Researcher: The target is human RNA-binding protein 12 (RBM12).

Target sequence: FCVYLKGLPFEAENKHVIDFFKKLDIVEDSIYIAYGPNGKATGEGFVEFRNEADYKAALCRHKQYMGNRFIQVHPITK

Starting antibody Fv, numbered sequentially along each chain: VH: QVQLVQSGAEVKKPGASVKVSCKASGYTFTDYYMNWVRQAPRQGLEWMGMINPSGGDTRLNQKFKDRVTMTRDTSTSTVYMELSSLRSEDTAVYYCARSYWDTGEYYFDYWGQGTLVTVSS VL: DIVMTQTPLSLSVTPGQPASISCRSSQSLLYSEGETYFYWYLHKPGQPPQLLIYEVSNRFSGVPDRFSGSGSGTDFTLKISRVEAEDVGVYYCMQSIELPYTFGGGTKVEIK

Here is the predicted structure of the unmutated complex.
Amino acid sequence: FCVYLKGLPFEAENKHVIDFFKKLDIVEDSIYIAYGPNGKATGEGFVEFRNEADYKAALCRHKQYMGNRFIQVHPITK
Amino acid sequence: QVQLVQSGAEVKKPGASVKVSCKASGYTFTDYYMNWVRQAPRQGLEWMGMINPSGGDTRLNQKFKDRVTMTRDTSTSTVYMELSSLRSEDTAVYYCARSYWDTGEYYFDYWGQGTLVTVSS
Amino acid sequence: DIVMTQTPLSLSVTPGQPASISCRSSQSLLYSEGETYFYWYLHKPGQPPQLLIYEVSNRFSGVPDRFSGSGSGTDFTLKISRVEAEDVGVYYCMQSIELPYTFGGGTKVEIK
Repeated sequence: FCVYLKGLPFEAENKHVIDFFKKLDIVEDSIYIAYGPNGKATGEGFVEFRNEADYKAALCRHKQYMGNRFIQVHPITK
Repeated sequence: QVQLVQSGAEVKKPGASVKVSCKASGYTFTDYYMNWVRQAPRQGLEWMGMINPSGGDTRLNQKFKDRVTMTRDTSTSTVYMELSSLRSEDTAVYYCARSYWDTGEYYFDYWGQGTLVTVSS
Repeated sequence: DIVMTQTPLSLSVTPGQPASISCRSSQSLLYSEGETYFYWYLHKPGQPPQLLIYEVSNRFSGVPDRFSGSGSGTDFTLKISRVEAEDVGVYYCMQSIELPYTFGGGTKVEIK
């Protein structure tokens, strides 16, 4: 039960992803924040949820804000 | 069709408060953020903040955060903006505006007709 | 806050002639390698603002093709190929990449 994240602040860390999905049962080891070849964050990320209920709740946080940027939350099943 | 209808013009004294309403129709009220934008005479547009009507969460421009309150009533599909401690420079037309937000887009697609608030001694 | 700087402040145009308006942002408005959260609005007297151009160059529904937008990153241009009387008003650029959303100071377009 995985989601793809877009719009992460370039300063985003795993703790910010955890806080954005507060009260949901995330797989913390699965949190991935993408970086480009220059070492700058791309604004993209990935995270898994342990159950379907929390996965569906995560999708409802689509277009909510982390700091000053809205976050896109997209389903993936890979 | 999407329609945003605002409350009528108001005249206030300095130090008072004003509450402007914006009634939405023609779409699912809780699916879109609602914004408040104002324009003072001979001035540009200024974003004041927004509310997510689904949960009532707000994001406010820091300039106004201590003086502005945004609320909503989902049963009437209405958002409210209250500005307190009014000053003469708060004289402006106040607009509600719906955020369009889908796949890479985030702009104000529908606007209310505007509400003139005049603050005079 | 992202500062949006428009030039010129006003523009007086002979009908049928072109007009060009510039907007510069204090930070890049490019988001996730493809999306640019930059917009043009027109505010006619007695009306609410109306969207003209979304995501730099896309005309909103009902906007005539004499309006065109271009630019990238921090530097953006709105062109009107042939100004008509109905184009009179104040043009604003806007960014929505991050809060607070900010507008340019406006460019007043008038007919000579």

Modeller: All structures and binding effects here are predictions from modelled interfaces, not measurements.

Researcher: Does heavy-chain Y33W + light-chain E33D make a better or a worse binder?

Modeller: The starting design, our initial reference, has no reliable placement on the target, so neither old residue has assignable contacts. The variant is predicted to be equally poor. A larger ring and a shorter acid leave the placement unresolved, and the reference stays.

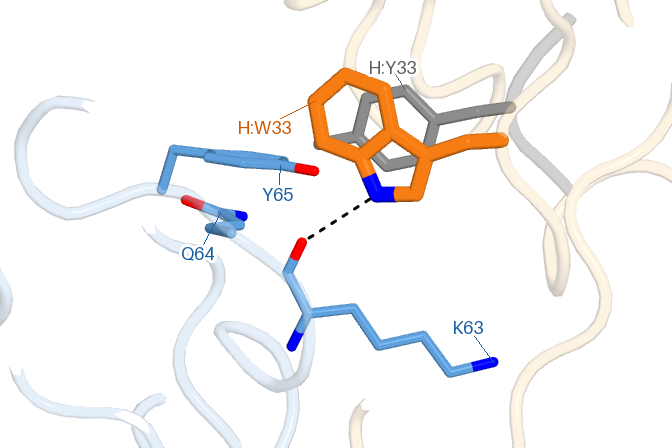
Heavy-chain Y33W, with the old side chain gray, the new one orange, and target K63, Q64 and Y65 blue. Each close-up shows one of several predicted models, with close polar atoms joined by dashes; the text counts only contacts that most of the models share.

Researcher: Estimate whether heavy-chain R59Y + light-chain E33D improves, impairs or maintains binding.

Modeller: Again, the old contacts are unknown. Predicted binding improves, making this the reference. Heavy-chain Y59 rests against target Y65, and light-chain D33 hydrogen-bonds to target Q72. Aromatic packing may settle the complex, particularly as E33D did not rescue the previous variant, but neither mutation is isolated.

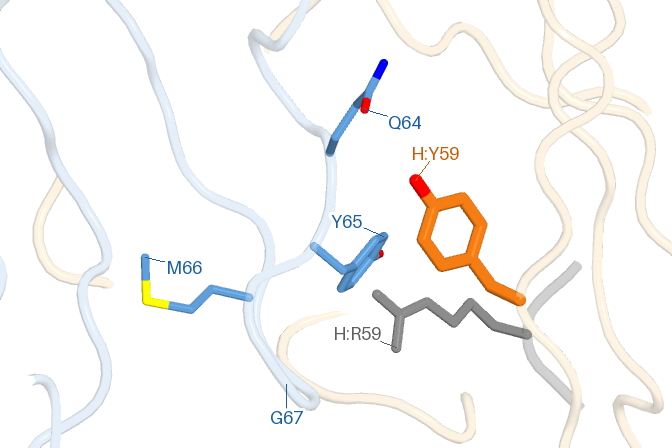
Heavy-chain R59Y, with target Q64, Y65, M66 and G67.

Researcher: Is heavy-chain Y59R + light-chain S96G a gain-of-affinity pair?

Modeller: Heavy-chain Y59 lies against target Y65, while light-chain S96 grazes target F70. No, predicted affinity falls, and the reference stands. The variant has no dependable placement. Losing the ring or loosening CDR-L3 with glycine could be responsible.

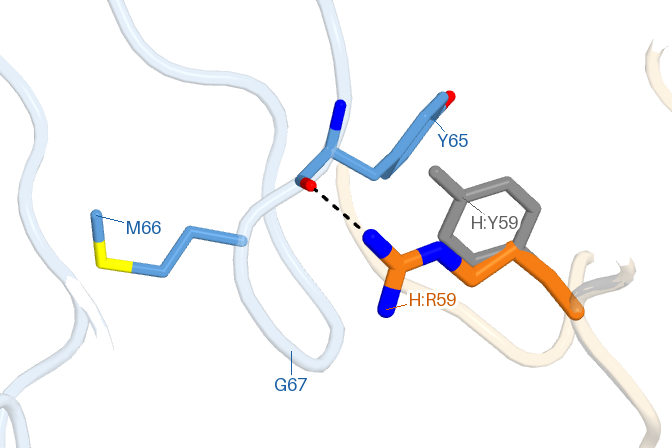
Heavy-chain Y59R, with the old binder overlaid on the new pose beside target Y65, M66 and G67.

Researcher: Rate heavy-chain Y59R + S99H: helps, hurts or neutral?

Modeller: Heavy-chain Y59 meets target Y65, whereas S99 in CDR-H3 has no consistent partner. The pair hurts in the predictions and is dropped. The placement is again uncertain, so contacts cannot separate the lost ring from histidine's added bulk.

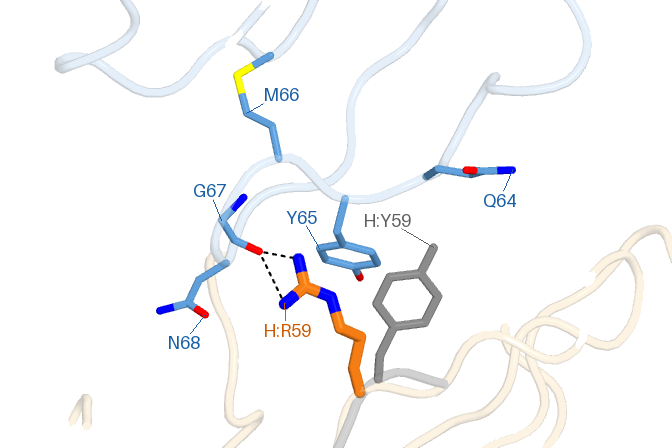
Heavy-chain Y59R, with target Q64 through N68.

Researcher: Would heavy-chain Y59R + D102P give a better or a worse binder?

Modeller: This replaces the same tyrosine and a CDR-H3 aspartate that brushes target H62. The prediction is a far better binder, which becomes the reference. Heavy-chain R59 lies along target Y65 and hydrogen-bonds to the backbone of target Y65 and G67. Heavy-chain P102 only skims target H62 and Q64, but neighbouring W101 gains packing and a backbone hydrogen bond with target Q64. The light-chain S32 backbone bonds to target K6, while light-chain Y31, S32 and D33 lose hydrogen bonds to target K6, G7 and Q72, respectively.

Since Y59R fared worse with other partners, proline is the likelier cause, perhaps by stiffening the loop or removing an unfavourable charge.

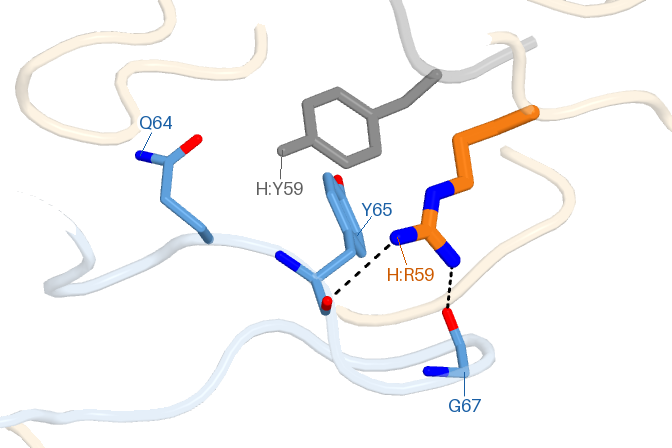
Heavy-chain Y59R, with target Q64, Y65 and G67.

Researcher: Should heavy-chain N52D + P102D improve, impair or maintain binding?

Modeller: Heavy-chain N52 in CDR-H2 has no regular contact, and P102 lightly meets target H62 and Q64. Predicted binding is greatly impaired, so neither mutation is kept. The antibody no longer docks convincingly. That fits a structural role for proline, although the added acid at position 52 may contribute.

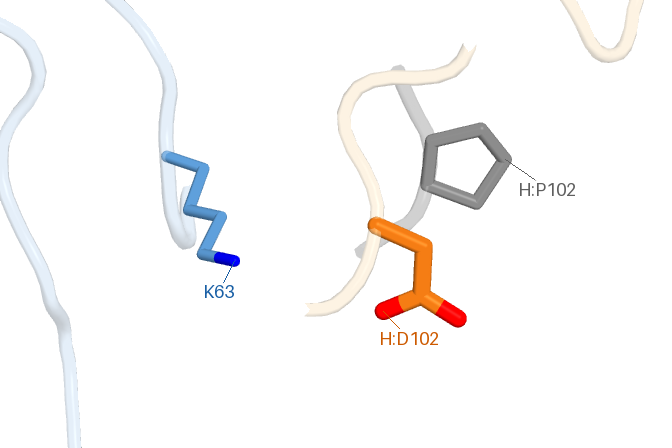
Heavy-chain P102D, with the old binder overlaid on the new pose beside target K63.

Researcher: Does heavy-chain D31S + light-chain S32T + light-chain E55Q gain affinity?

Modeller: Of these, only light-chain S32 engages the target, hydrogen-bonding to Q72 and, through its own backbone, to K6. No, predicted affinity is about unchanged, and the reference stays. Threonine retains a hydroxyl and both bonds, while the other new residues remain unengaged. Packing of heavy-chain W101 with target Q64 and light-chain Y31 with target G7 disappears without evident cost.

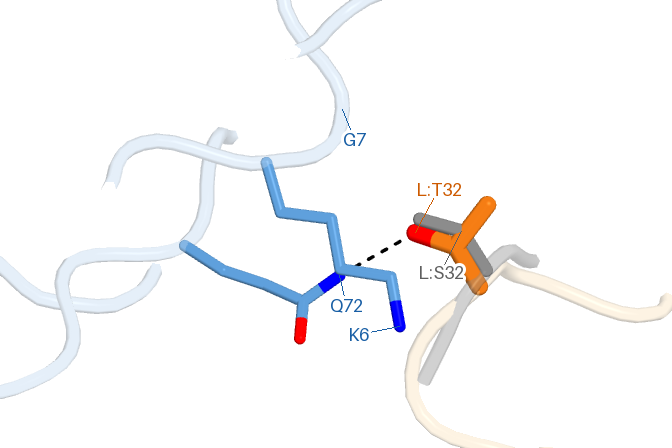
Light-chain S32T, with target K6, G7 and Q72.

Researcher: Does heavy-chain N52Q + light-chain S32T help, hurt or do neither?

Modeller: Heavy-chain N52 lacks a stable partner, and light-chain S32 bonds to target K6 and Q72. The computed effect is neutral, so the pair is not kept. Threonine again preserves those bonds, and the longer glutamine just reaches target Q64, probably too lightly to matter.

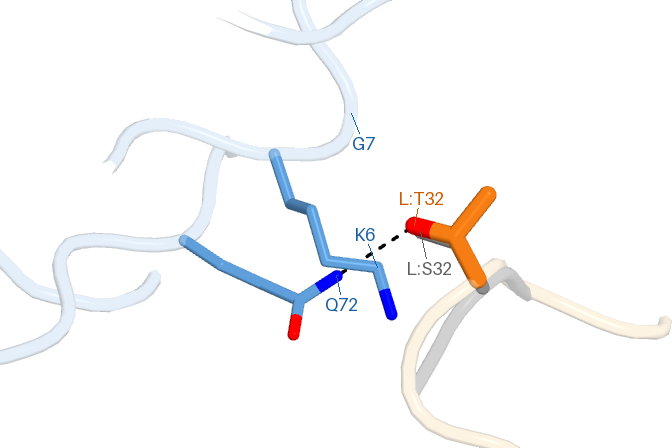
Light-chain S32T beside target K6, G7 and Q72.

Researcher: Is the binder better or worse with heavy-chain G55E + heavy-chain N61A + light-chain S32T?

Modeller: Neither heavy-chain G55 in CDR-H2 nor framework N61 consistently contacts the target, while light-chain S32 holds target K6 and Q72. The variant is predicted to be slightly better and becomes the reference. Light-chain T32 keeps both bonds, heavy-chain A61 stays unengaged, and heavy-chain E55 grazes target K23. Weak charge attraction is plausible, but a framework effect cannot be excluded. S32T has previously appeared only in neutral variants.

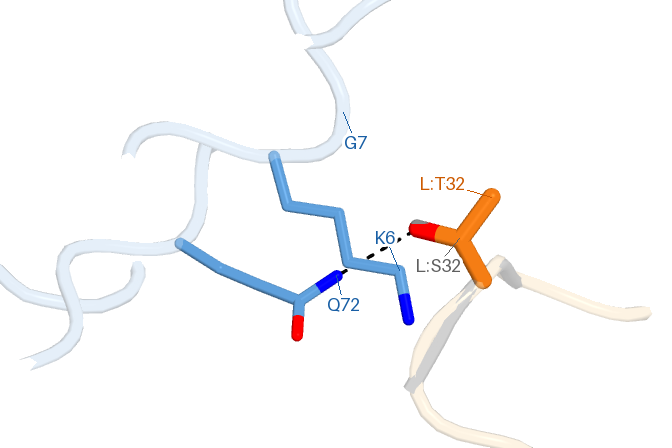
Light-chain S32T, shown with target K6, G7 and Q72.

Researcher: Estimate whether light-chain T32Y improves, impairs or maintains binding.

Modeller: This CDR-L1 threonine bonds to target K6 and Q72. Modelled binding is greatly impaired, so threonine stays. Tyrosine loses both bonds and leans against target G7. Across the interface, heavy-chain W101 releases target Q64, heavy-chain Y106 shifts its packing from target Y65 to K63, and heavy-chain Y33 picks up target K63 and Y65. The ring probably overfills a site suited to serine or threonine.

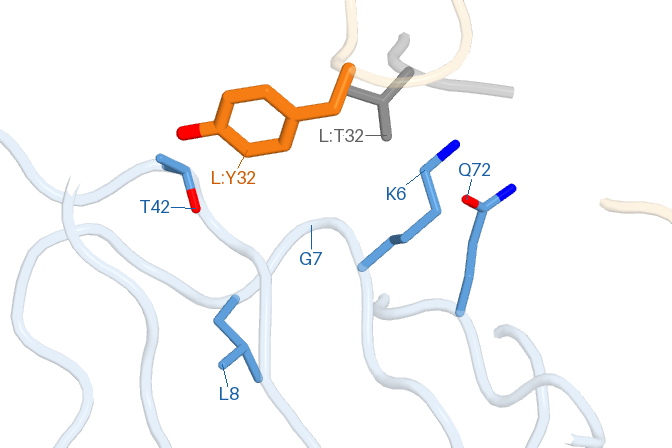
Light-chain T32Y, with target K6, G7, L8, T42 and Q72.

Researcher: Is light-chain Q27E a gain-of-affinity mutation?

Modeller: Q27, in CDR-L1, has no lasting target contact. No, predicted affinity is about the same, and the reference holds. The glutamate only brushes target R69, apparently too little to exploit its charge. Heavy-chain Y33 gains packing with target Y65, while light-chain D33 loses a salt bridge to target K63.

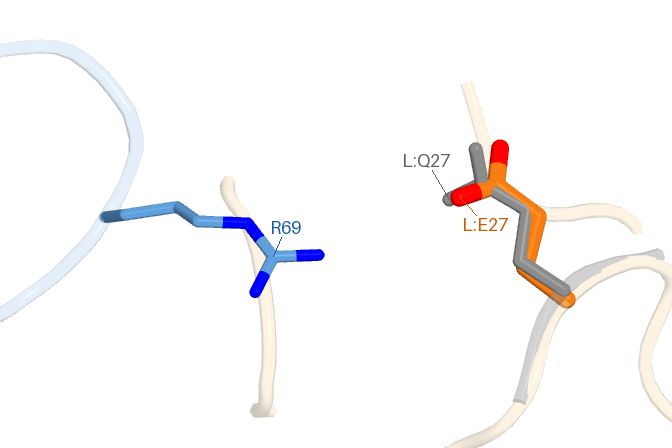
Light-chain Q27E, with target R69.

Researcher: Rate heavy-chain P102D + light-chain G34D: helps, hurts or neutral?

Modeller: Heavy-chain P102 skims target H62 and Q64, and light-chain G34 has no regular partner. The pair is predicted to hurt badly and is dropped. Heavy-chain D102 grazes target H62, and light-chain D34 finds no partner. Heavy-chain W101 loses its bond to target Q64, and light-chain Y37 its packing with target K63, although light-chain I97 gains packing with target R69. Proline's loss again accompanies a large decline, but replacing glycine could also distort CDR-L1.

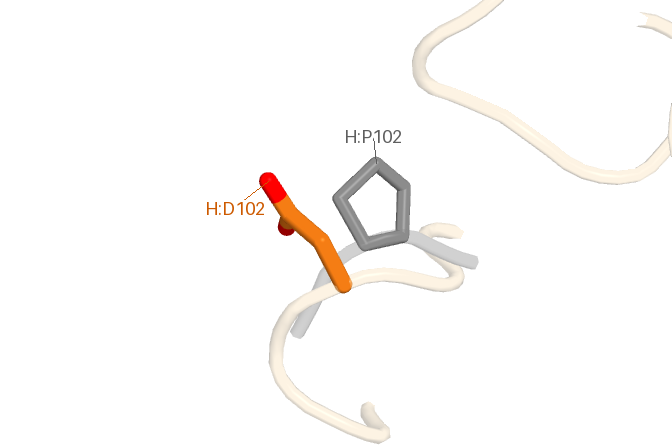
Heavy-chain P102D, with no target residue near enough to draw.

Researcher: Does heavy-chain D31S + light-chain Q27E make a better or a worse binder?

Modeller: Both old residues lack persistent target contacts. Predicted binding stays comparable, leaving the reference in place. Neither replacement engages the target. Heavy-chain Y33, light-chain D33 and light-chain I97 gain packing with target Y65, K63 and R69, respectively. This may offset lost hydrogen bonds from heavy-chain R59 and W101 to target Y65 and Q64, and lost packing between light-chain Y37 and target K63. The W101 bond alone therefore seems insufficient to explain proline's apparent benefit.

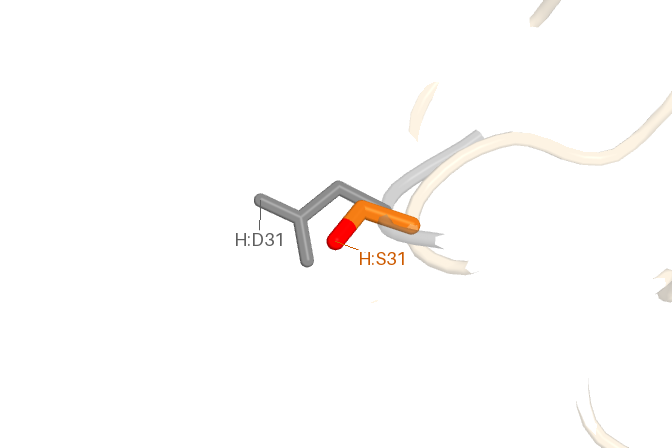
Heavy-chain D31S, with no target residue near enough to draw.

Researcher: Would heavy-chain D57E + light-chain E55L improve, impair or maintain binding?

Modeller: Neither old acid, in CDR-H2 and CDR-L2 respectively, has a stable target partner. Predicted binding is slightly impaired, and the reference stays. Heavy-chain E57 forms a salt bridge with target K22, while light-chain L55 remains unengaged. Heavy-chain Y33 and Y106 gain hydrogen bonds to target Q64, and Y106 also settles against target K63. These gains do not explain the decline.

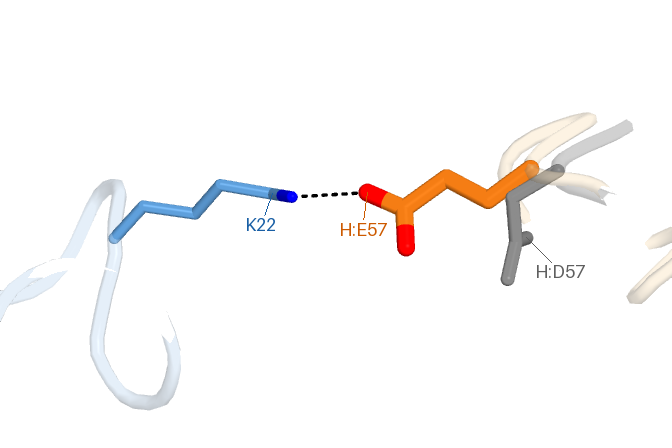
Heavy-chain D57E, with target K22.

Researcher: Which design comes out best overall?

Modeller: The one carrying heavy-chain G55E + N61A + D102P and light-chain S32T + E33D. It is predicted to bind far better than the start, with moderate confidence in its interface.

Final sequence: VH: QVQLVQSGAEVKKPGASVKVSCKASGYTFTDYYMNWVRQAPRQGLEWMGMINPSEGDTRLAQKFKDRVTMTRDTSTSTVYMELSSLRSEDTAVYYCARSYWPTGEYYFDYWGQGTLVTVSS VL: DIVMTQTPLSLSVTPGQPASISCRSSQSLLYTDGETYFYWYLHKPGQPPQLLIYEVSNRFSGVPDRFSGSGSGTDFTLKISRVEAEDVGVYYCMQSIELPYTFGGGTKVEIK

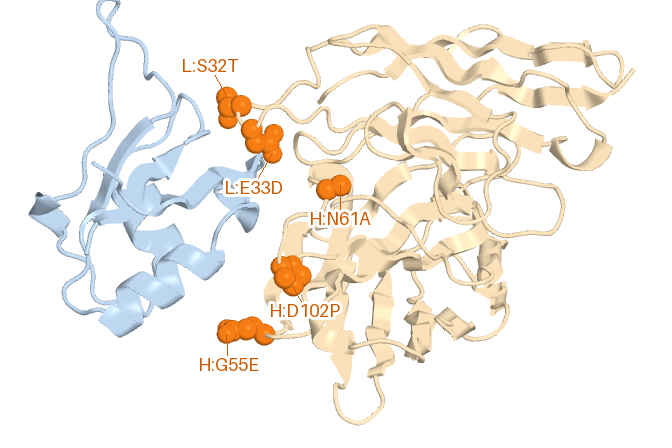
The whole final complex, with the target pale blue, the binder pale orange and side chains that differ from the start as orange spheres.

Researcher: What does this target want from a binder?

Modeller: The predictions favour aromatic and aliphatic packing around its exposed rings: heavy-chain M50, R59 and Y106 and light-chain L99 against target Y65, and heavy-chain Y106 and light-chain Y31 and Y37 against target F70. Light-chain acids D33 and E98 pair with target K63 and R69, while the backbones of heavy-chain W101 and G104 bond to target Q64 and K63. Most of these positions are never varied, so their ideal side chains remain uncertain.

The clearest preferences are proline at heavy-chain 102, alongside arginine at 59, and a small hydroxyl side chain at light-chain 32. The predictions argue against tyrosine at that light-chain site and against restoring aspartate at heavy-chain 102. Extra peripheral charge contacts offer little dependable gain.